# Designing a minibinder against a bacterial CheW-like domain

This site posed a problem of mixed chemistry. It combined strands bearing nonpolar side chains, backbone groups available for hydrogen bonding, a loop displaying proline and phenylalanine, and scattered charges of both signs. A binder had to cover the greasy parts without burying polar groups that lacked a partner.

The target was a bacterial CheW-like domain-containing protein, possibly a single domain of it: MNESIQAKTDQIVVFSLDGMSYALSLKNVVRVIHAVEIRLLPKAPEIVPGIINVKGQIIPVIDIRKRFGLDAKEIDLDDRMIIADTGKRHVAILVDAVSGISDLASGQLAVAKETLPFAKHLRGVAKIADELILIYDLEQFLSLNEENELEQALKTKNR

The starting design was an 86-residue minibinder: SRRERLARGMNKELAEVEAELTREYDKELIPALRAVFARMAREGQNGRIQIIPEADLRGIRKPLNEKFGPIWNKASSAIIAKYAAL

Here is the predicted structure of the unmutated complex.
């Protein structure tokens, strides 16, 4: 019953990096956890510093600071990790904080299709009060080459 | 294998150029988005989340894509050609 009403509202999870607000679609978010130690994954793509183990599931971490061109930052145990589903796998994203969930009317995000790698990840831009929120398309975070490298690195780890 | 190592090297260089161009692109993109944001605030708001109109976003991104697209194409083609010769 409630599923059909909620399916008509796009929801986003708002998080922060270096004082800027970003968001992902709630549909992609599995859960938020406290940051945990990242273990090296040999031969992983540059954007993947390693993996974490969540209840026995091996989850690669994506360095979204590098993706966004932000300065590197050491993991702080007060940081959060967003566990998200890209449609191909679960990934973990290290963020400074998670602010909460906001509702969008369904279909409000109408962004022209972009082909440049550094432009296509932005799904839309919103504001709430005086805050600018950059809404990102998680499925565009890894290139096809990066996905292939990650898949191969994960297969080697399991052997 | 040598082929696998070359592919990883190429993808690393491509990722580095992509990250650098993302940073430079966003340095121009974000202030332009903030200017649109300021105009929306002056036109009144009800405290609800608002999406920046597609026309405004397109107007900001078009000149940036025209500036950075050729830079990406040139750098990425050079990297691909370099590794094809190895």

All structures and binding outcomes here were computed from modelled interfaces, and none was measured. The binder met the target with two helices and a short strand between them. Each variant was made from the best design so far and compared with it.

1. The effect of I51N and L57K on predicted binding was a large reduction. I51, in the binder's strand, had rested against target L104, Q108 and L109, while L57, in the second helix, had touched target V111. The variant could not be placed reliably, so its contacts were unknown. Both changes put polar groups where hydrocarbon had met largely nonpolar partners, a plausible cost, but their shares could not be separated.

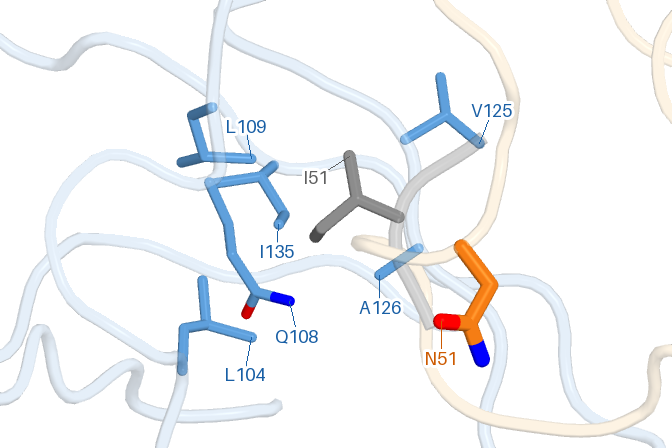
I51N laid onto the earlier design's pose near target L104, Q108 and L109, with the old side chain gray, the new one orange and target residues blue. Each close-up shows one of several predicted models, with close polar atoms joined by dashes; the text goes by what most predictions agree on, which may be fewer bonds.

2. Against the target, Q50Y with L57R made for a much worse binder in the prediction. Binder Q50 had lain against target K127 and hydrogen-bonded to it backbone to backbone. Tyrosine could in principle keep that bond, but no dependable pose emerged to check. This was another loss involving a positive charge at binder position 57, which cast suspicion on that charge without clearing the tyrosine.

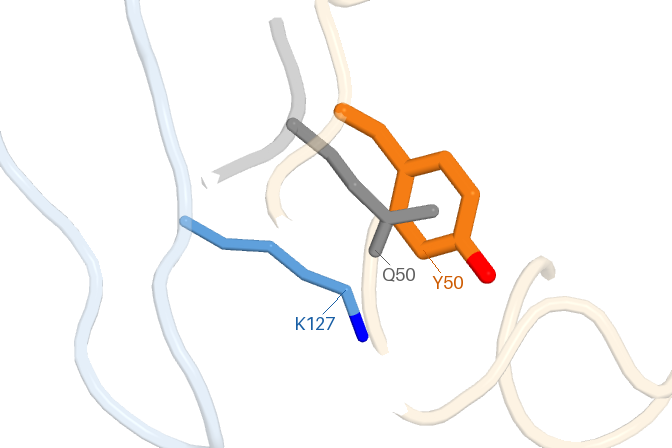
Q50Y laid onto the earlier design's pose beside target K127.

3. A19G and I52L together favored binding in the model. Binder residue 19, in the first helix, only grazed the target around K66 and G69 before and after. Just past the binder's strand, L52 kept the backbone hydrogen bond and side-chain contact that isoleucine had made with target V125. Elsewhere, binder K12 reached target E46 and binder L57 reached V125, while binder I51 lost target L109. Small adjustments in fit may have helped, though the contacts singled out neither change. Both were carried forward.

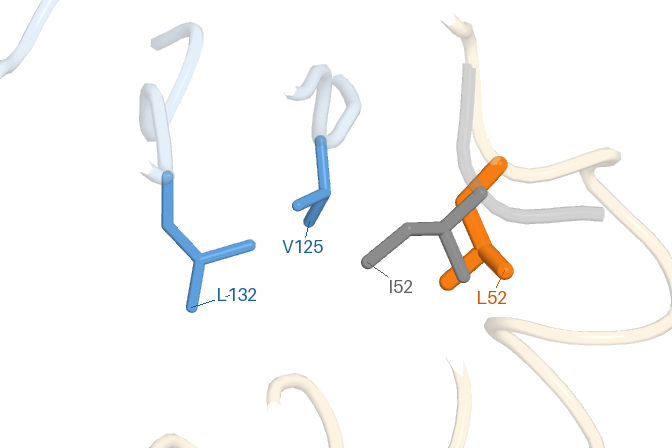
I52L with target V125 and L132.

4. Predicted affinity after K12S and G69L stood far below that of the best design so far. K12, in the binder's first helix, had lain against target E46, and serine offered neither its reach nor its complementary charge. Binder G69, in the second helix, had sat just at the edge of target L116 and F118, where leucine may have lacked room. With no trustworthy pose, both explanations remained guesses.

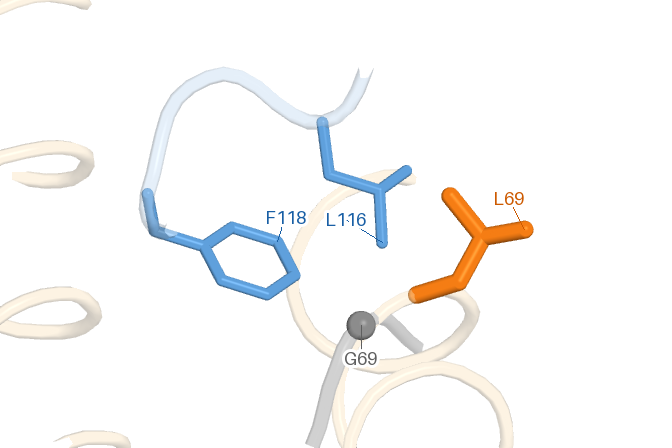
G69L with target L116 and F118.

5. The effect of D26E and L52F on computed binding was a steep reduction. In the binder's first helix, D26 had been marginally close to target Y136, and the longer glutamate hydrogen-bonded to target H121. Binder F52 kept the backbone bond to target V125 and also reached L132, while binder F37 lost its contact with V125. The new ring may have crowded its neighbor, but the contacts did not clearly explain so large a loss.

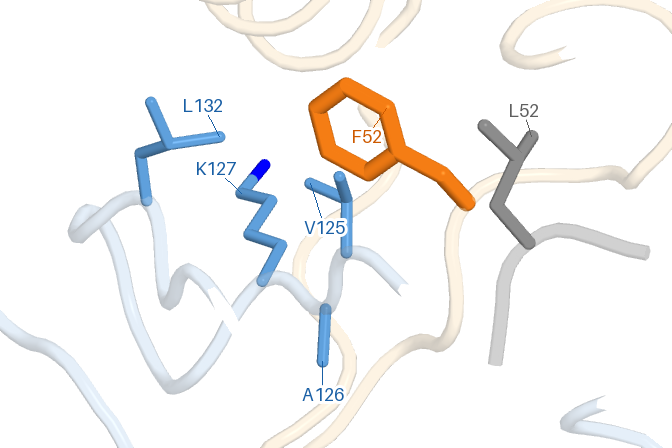
L52F among target V125, A126, K127 and L132.

6. L33A made for a better binder against the target, as modelled. This leucine in the first helix had contacted target V125 and L132, whereas alanine only brushed V125. Other binder residues gained partners: D26 hydrogen-bonded to target Y136, E18 hydrogen-bonded to target H121, and L29 met target L122. Binder T22 and L57 lost contacts with target F118 and V125, respectively. The smaller side chain probably let the helix settle differently, a reminder that a hydrophobic contact is not always worth its bulk. L33A was kept.

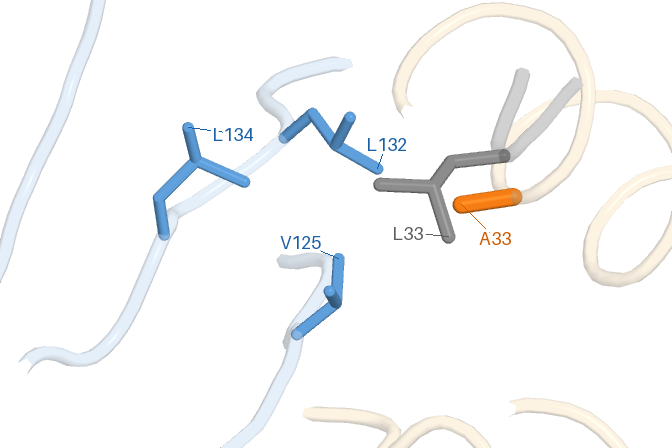
L33A facing target V125, L132 and L134.

7. I51V and L52D, in and just after the binder's strand, strongly disfavored predicted binding. Binder I51 had contacted target L104, Q108 and A126, and L52 had covered target V125 while bonding to its backbone. The model found no convincing placement for the variant. Burying aspartate against valine seemed the likelier problem, since it would strip water from a charge without compensation, but the shorter side chain at 51 could also have contributed.

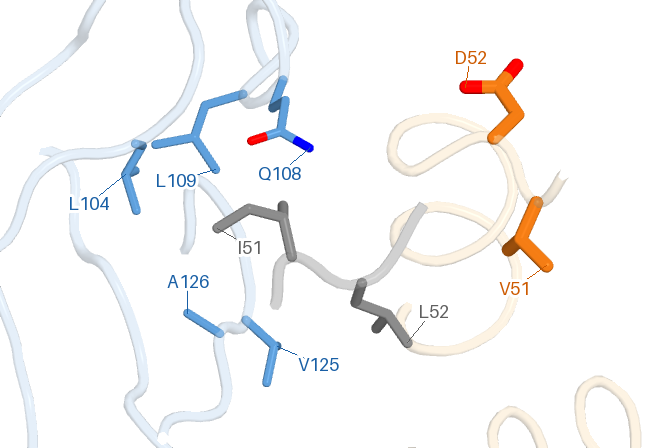
I51V and L52D laid onto the earlier design's pose near target L104, Q108, L109, V125 and A126.

8. After L57A and N65P, expected affinity fell well below that of the best design so far. Both lay in the second helix. Binder L57 by then only skimmed target R123, G124 and V125, whereas binder N65 hydrogen-bonded to target E114 and touched L116. No reliable pose was obtained. Proline would remove that side-chain bond and, lacking a backbone NH, disturb the helix, making it the stronger suspect.

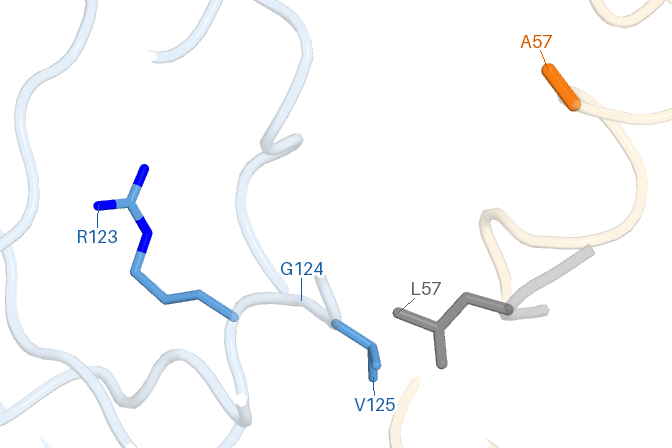
L57A laid onto the earlier design's pose near target R123, G124 and V125.

9. The effect of F37V on modelled binding was a sharp reduction. From the binder's first helix, the phenylalanine had spread across target V125, A126, K127 and L132. Valine reached only K127, and the hydrogen bond from binder E18 to target H121 also disappeared. As the sole change, F37V accounted for the loss, most likely because valine was too small to cover this patch of strand.

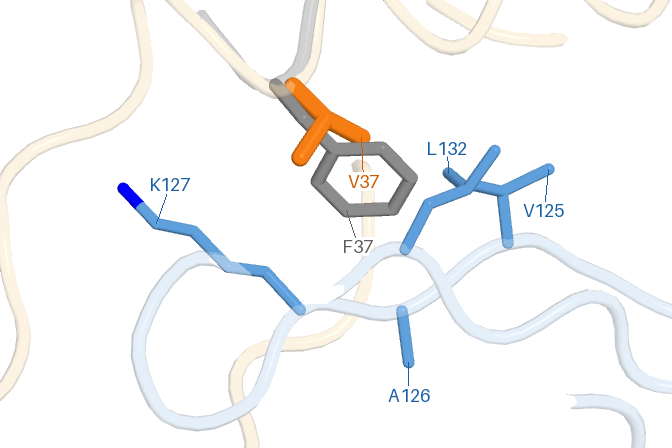
F37V with target V125, A126, K127 and L132, the old binder laid onto the new pose.

10. Against the target, D26N with L57D made for a better predicted binder. Binder N26 kept the hydrogen bond to target Y136 and added contact with L134. A neutral amide plausibly suited this partly nonpolar setting better than a carboxylate. Binder D57 remained at the fringe, near target R123 and G124, without a salt bridge. Binder R48 gained a backbone hydrogen bond to target A129, although a few contacts elsewhere lapsed, including binder I49 with target L104. Neither change could be credited alone, and both were carried forward.

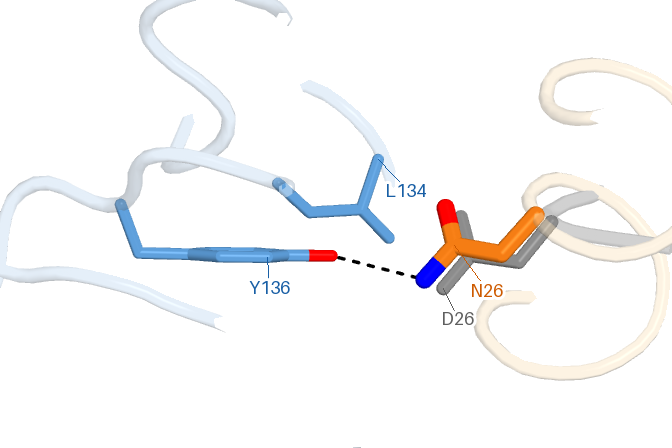
D26N beside target L134 and Y136.

11. L29T and R61G heavily disfavored binding in the prediction. In the first helix, binder T29 kept leucine's contact with target L122 and added L134. In the second, binder R61 had formed a salt bridge with target E114, hydrogen-bonded to the backbones of A119 and L122, and lain against L122. Glycine retained none of this, merely approaching target V111, and the binder shifted on the target. Losing the arginine's network was the natural explanation, though it was not tested alone.

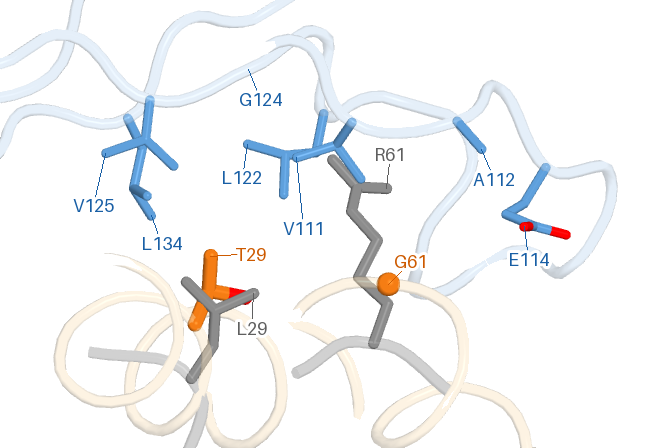
R61G and L29T with target residues including V111, E114, L122 and L134.

12. Computed affinity after E18Y and R23I stood far below that of the best design so far. Both changes were in the first helix. Binder Y18 gave up glutamate's salt bridge with target R67, while adding contacts with F118 and S143 and a hydrogen bond to the backbone of P117. Binder I23 only weakly approached target G69, which arginine had touched. The bulky ring or the lost arginine contact may have been responsible, but the contacts did not settle it.

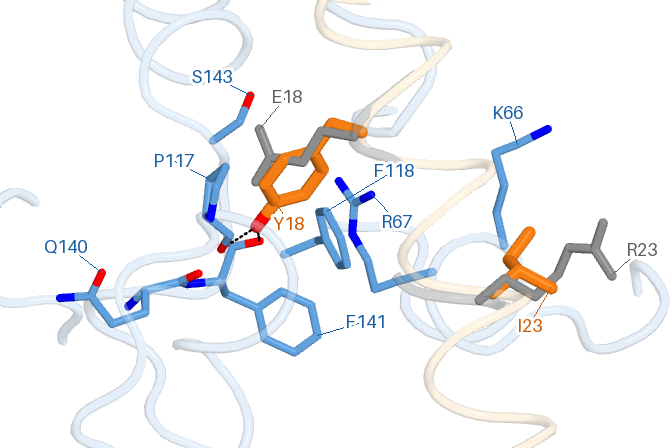
E18Y and R23I near target K66, R67, P117, F118 and S143, the old binder laid onto the new pose.

13. The effect of L21F and R34E on predicted binding was about neutral. In the first helix, binder residue 21 still touched target F118, and residue 34 still touched target L132. Either nonpolar side chain apparently served at 21, and the contact at 34 may have depended more on the side chain's carbon stem than on its charge. The changes were not kept.

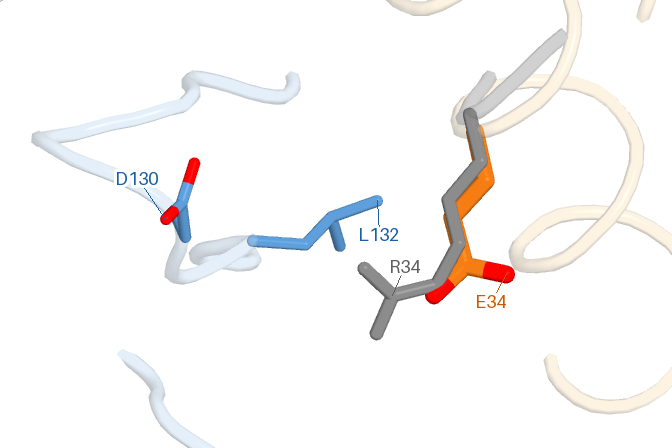
R34E near target D130 and L132.

14. E18N with F68Y made for an essentially unchanged binder in the model. Binder N18 stayed against target P117 but lost the salt bridge to R67, and Y68, in the binder's second helix, kept phenylalanine's contact with target F118. Unless the changes offset each other, the salt bridge was dispensable, so its loss alone was unlikely to explain variant 12. Neither change was retained.

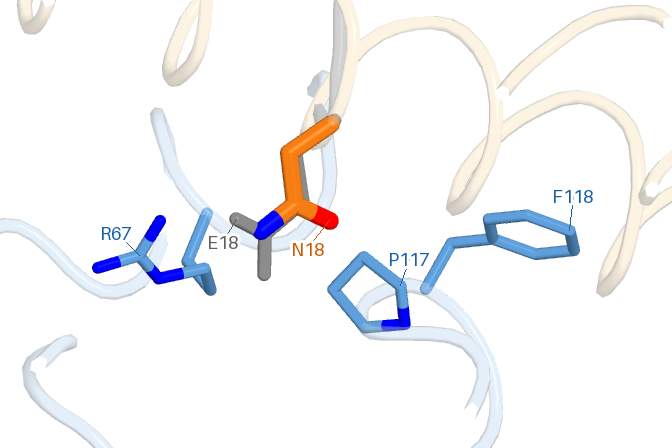
E18N with target R67, P117 and F118.

15. D57S had a roughly neutral influence on predicted binding. Binder D57 had been only loosely near target R123 and G124, and serine made no persistent contact. The negative charge therefore seemed unnecessary, suggesting that the gain in variant 10 came from D26N, from removing the leucine, or from both. Aspartate stayed.

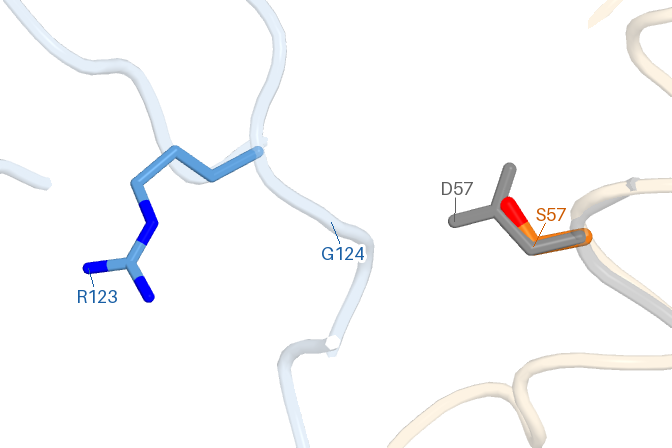
D57S near target R123 and G124.

16. Expected affinity after E20H and R48Y stood about level with that of the best design so far. Binder residue 20, in the first helix, went from a glancing contact with target G69 to no lasting contact. In the loop before the binder's strand, Y48 kept the backbone hydrogen bond to target A129 and added contacts with I128 and A129. That extra coverage brought no evident benefit, and the changes were dropped.

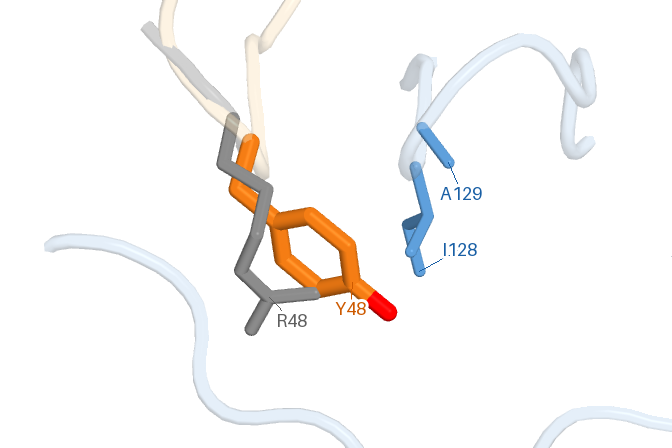
R48Y beside target I128 and A129.

The best design overall was variant 10, carrying A19G, D26N, L33A, I52L and L57D. It was predicted to bind far better than the starting design, with a confidently modelled interface.

Its sequence was: SRRERLARGMNKELAEVEGELTREYNKELIPAARAVFARMAREGQNGRIQILPEADDRGIRKPLNEKFGPIWNKASSAIIAKYAAL

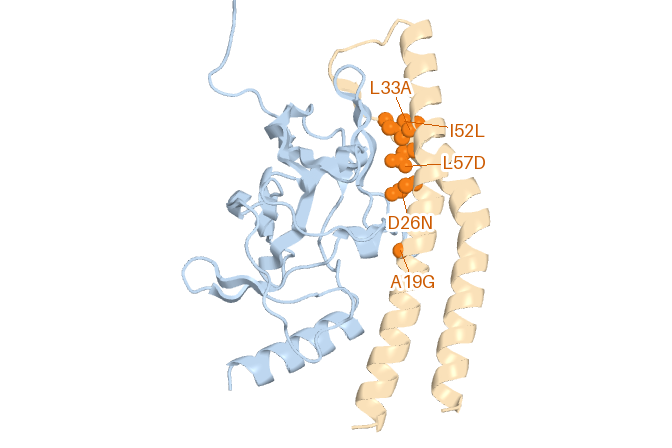
The final complex, with the target pale blue, the binder pale orange and side chains that differ from the start shown as orange spheres.

The predictions favored a binder whose residues 48, 50 and 52 paired backbone to backbone with target A129, K127 and V125, supported by nonpolar side chains such as I51 and L52. The clearest side-chain preferences were a large ring at binder position 37, spanning target V125 to K127, and a small residue at nearby 33. Evidence from paired changes also favored a neutral hydrogen-bonding residue at binder 26, facing target L134 and Y136, and keeping binder R61 and N65 against target E114 and its loop. Binder L21, Y25, F68 and W72 surrounded target F118, with some room for similar side chains at 21 and 68, while the charges at binder 18, 34 and 57 appeared dispensable.

The predictions argued most directly against shrinking binder F37 to valine. Less certainly, because these changes came in pairs, they disfavored polar or shorter residues at binder 51, charge or a ring at 52, positive charge at 57, glycine at 61, proline at 65 and added bulk at 18 or 69.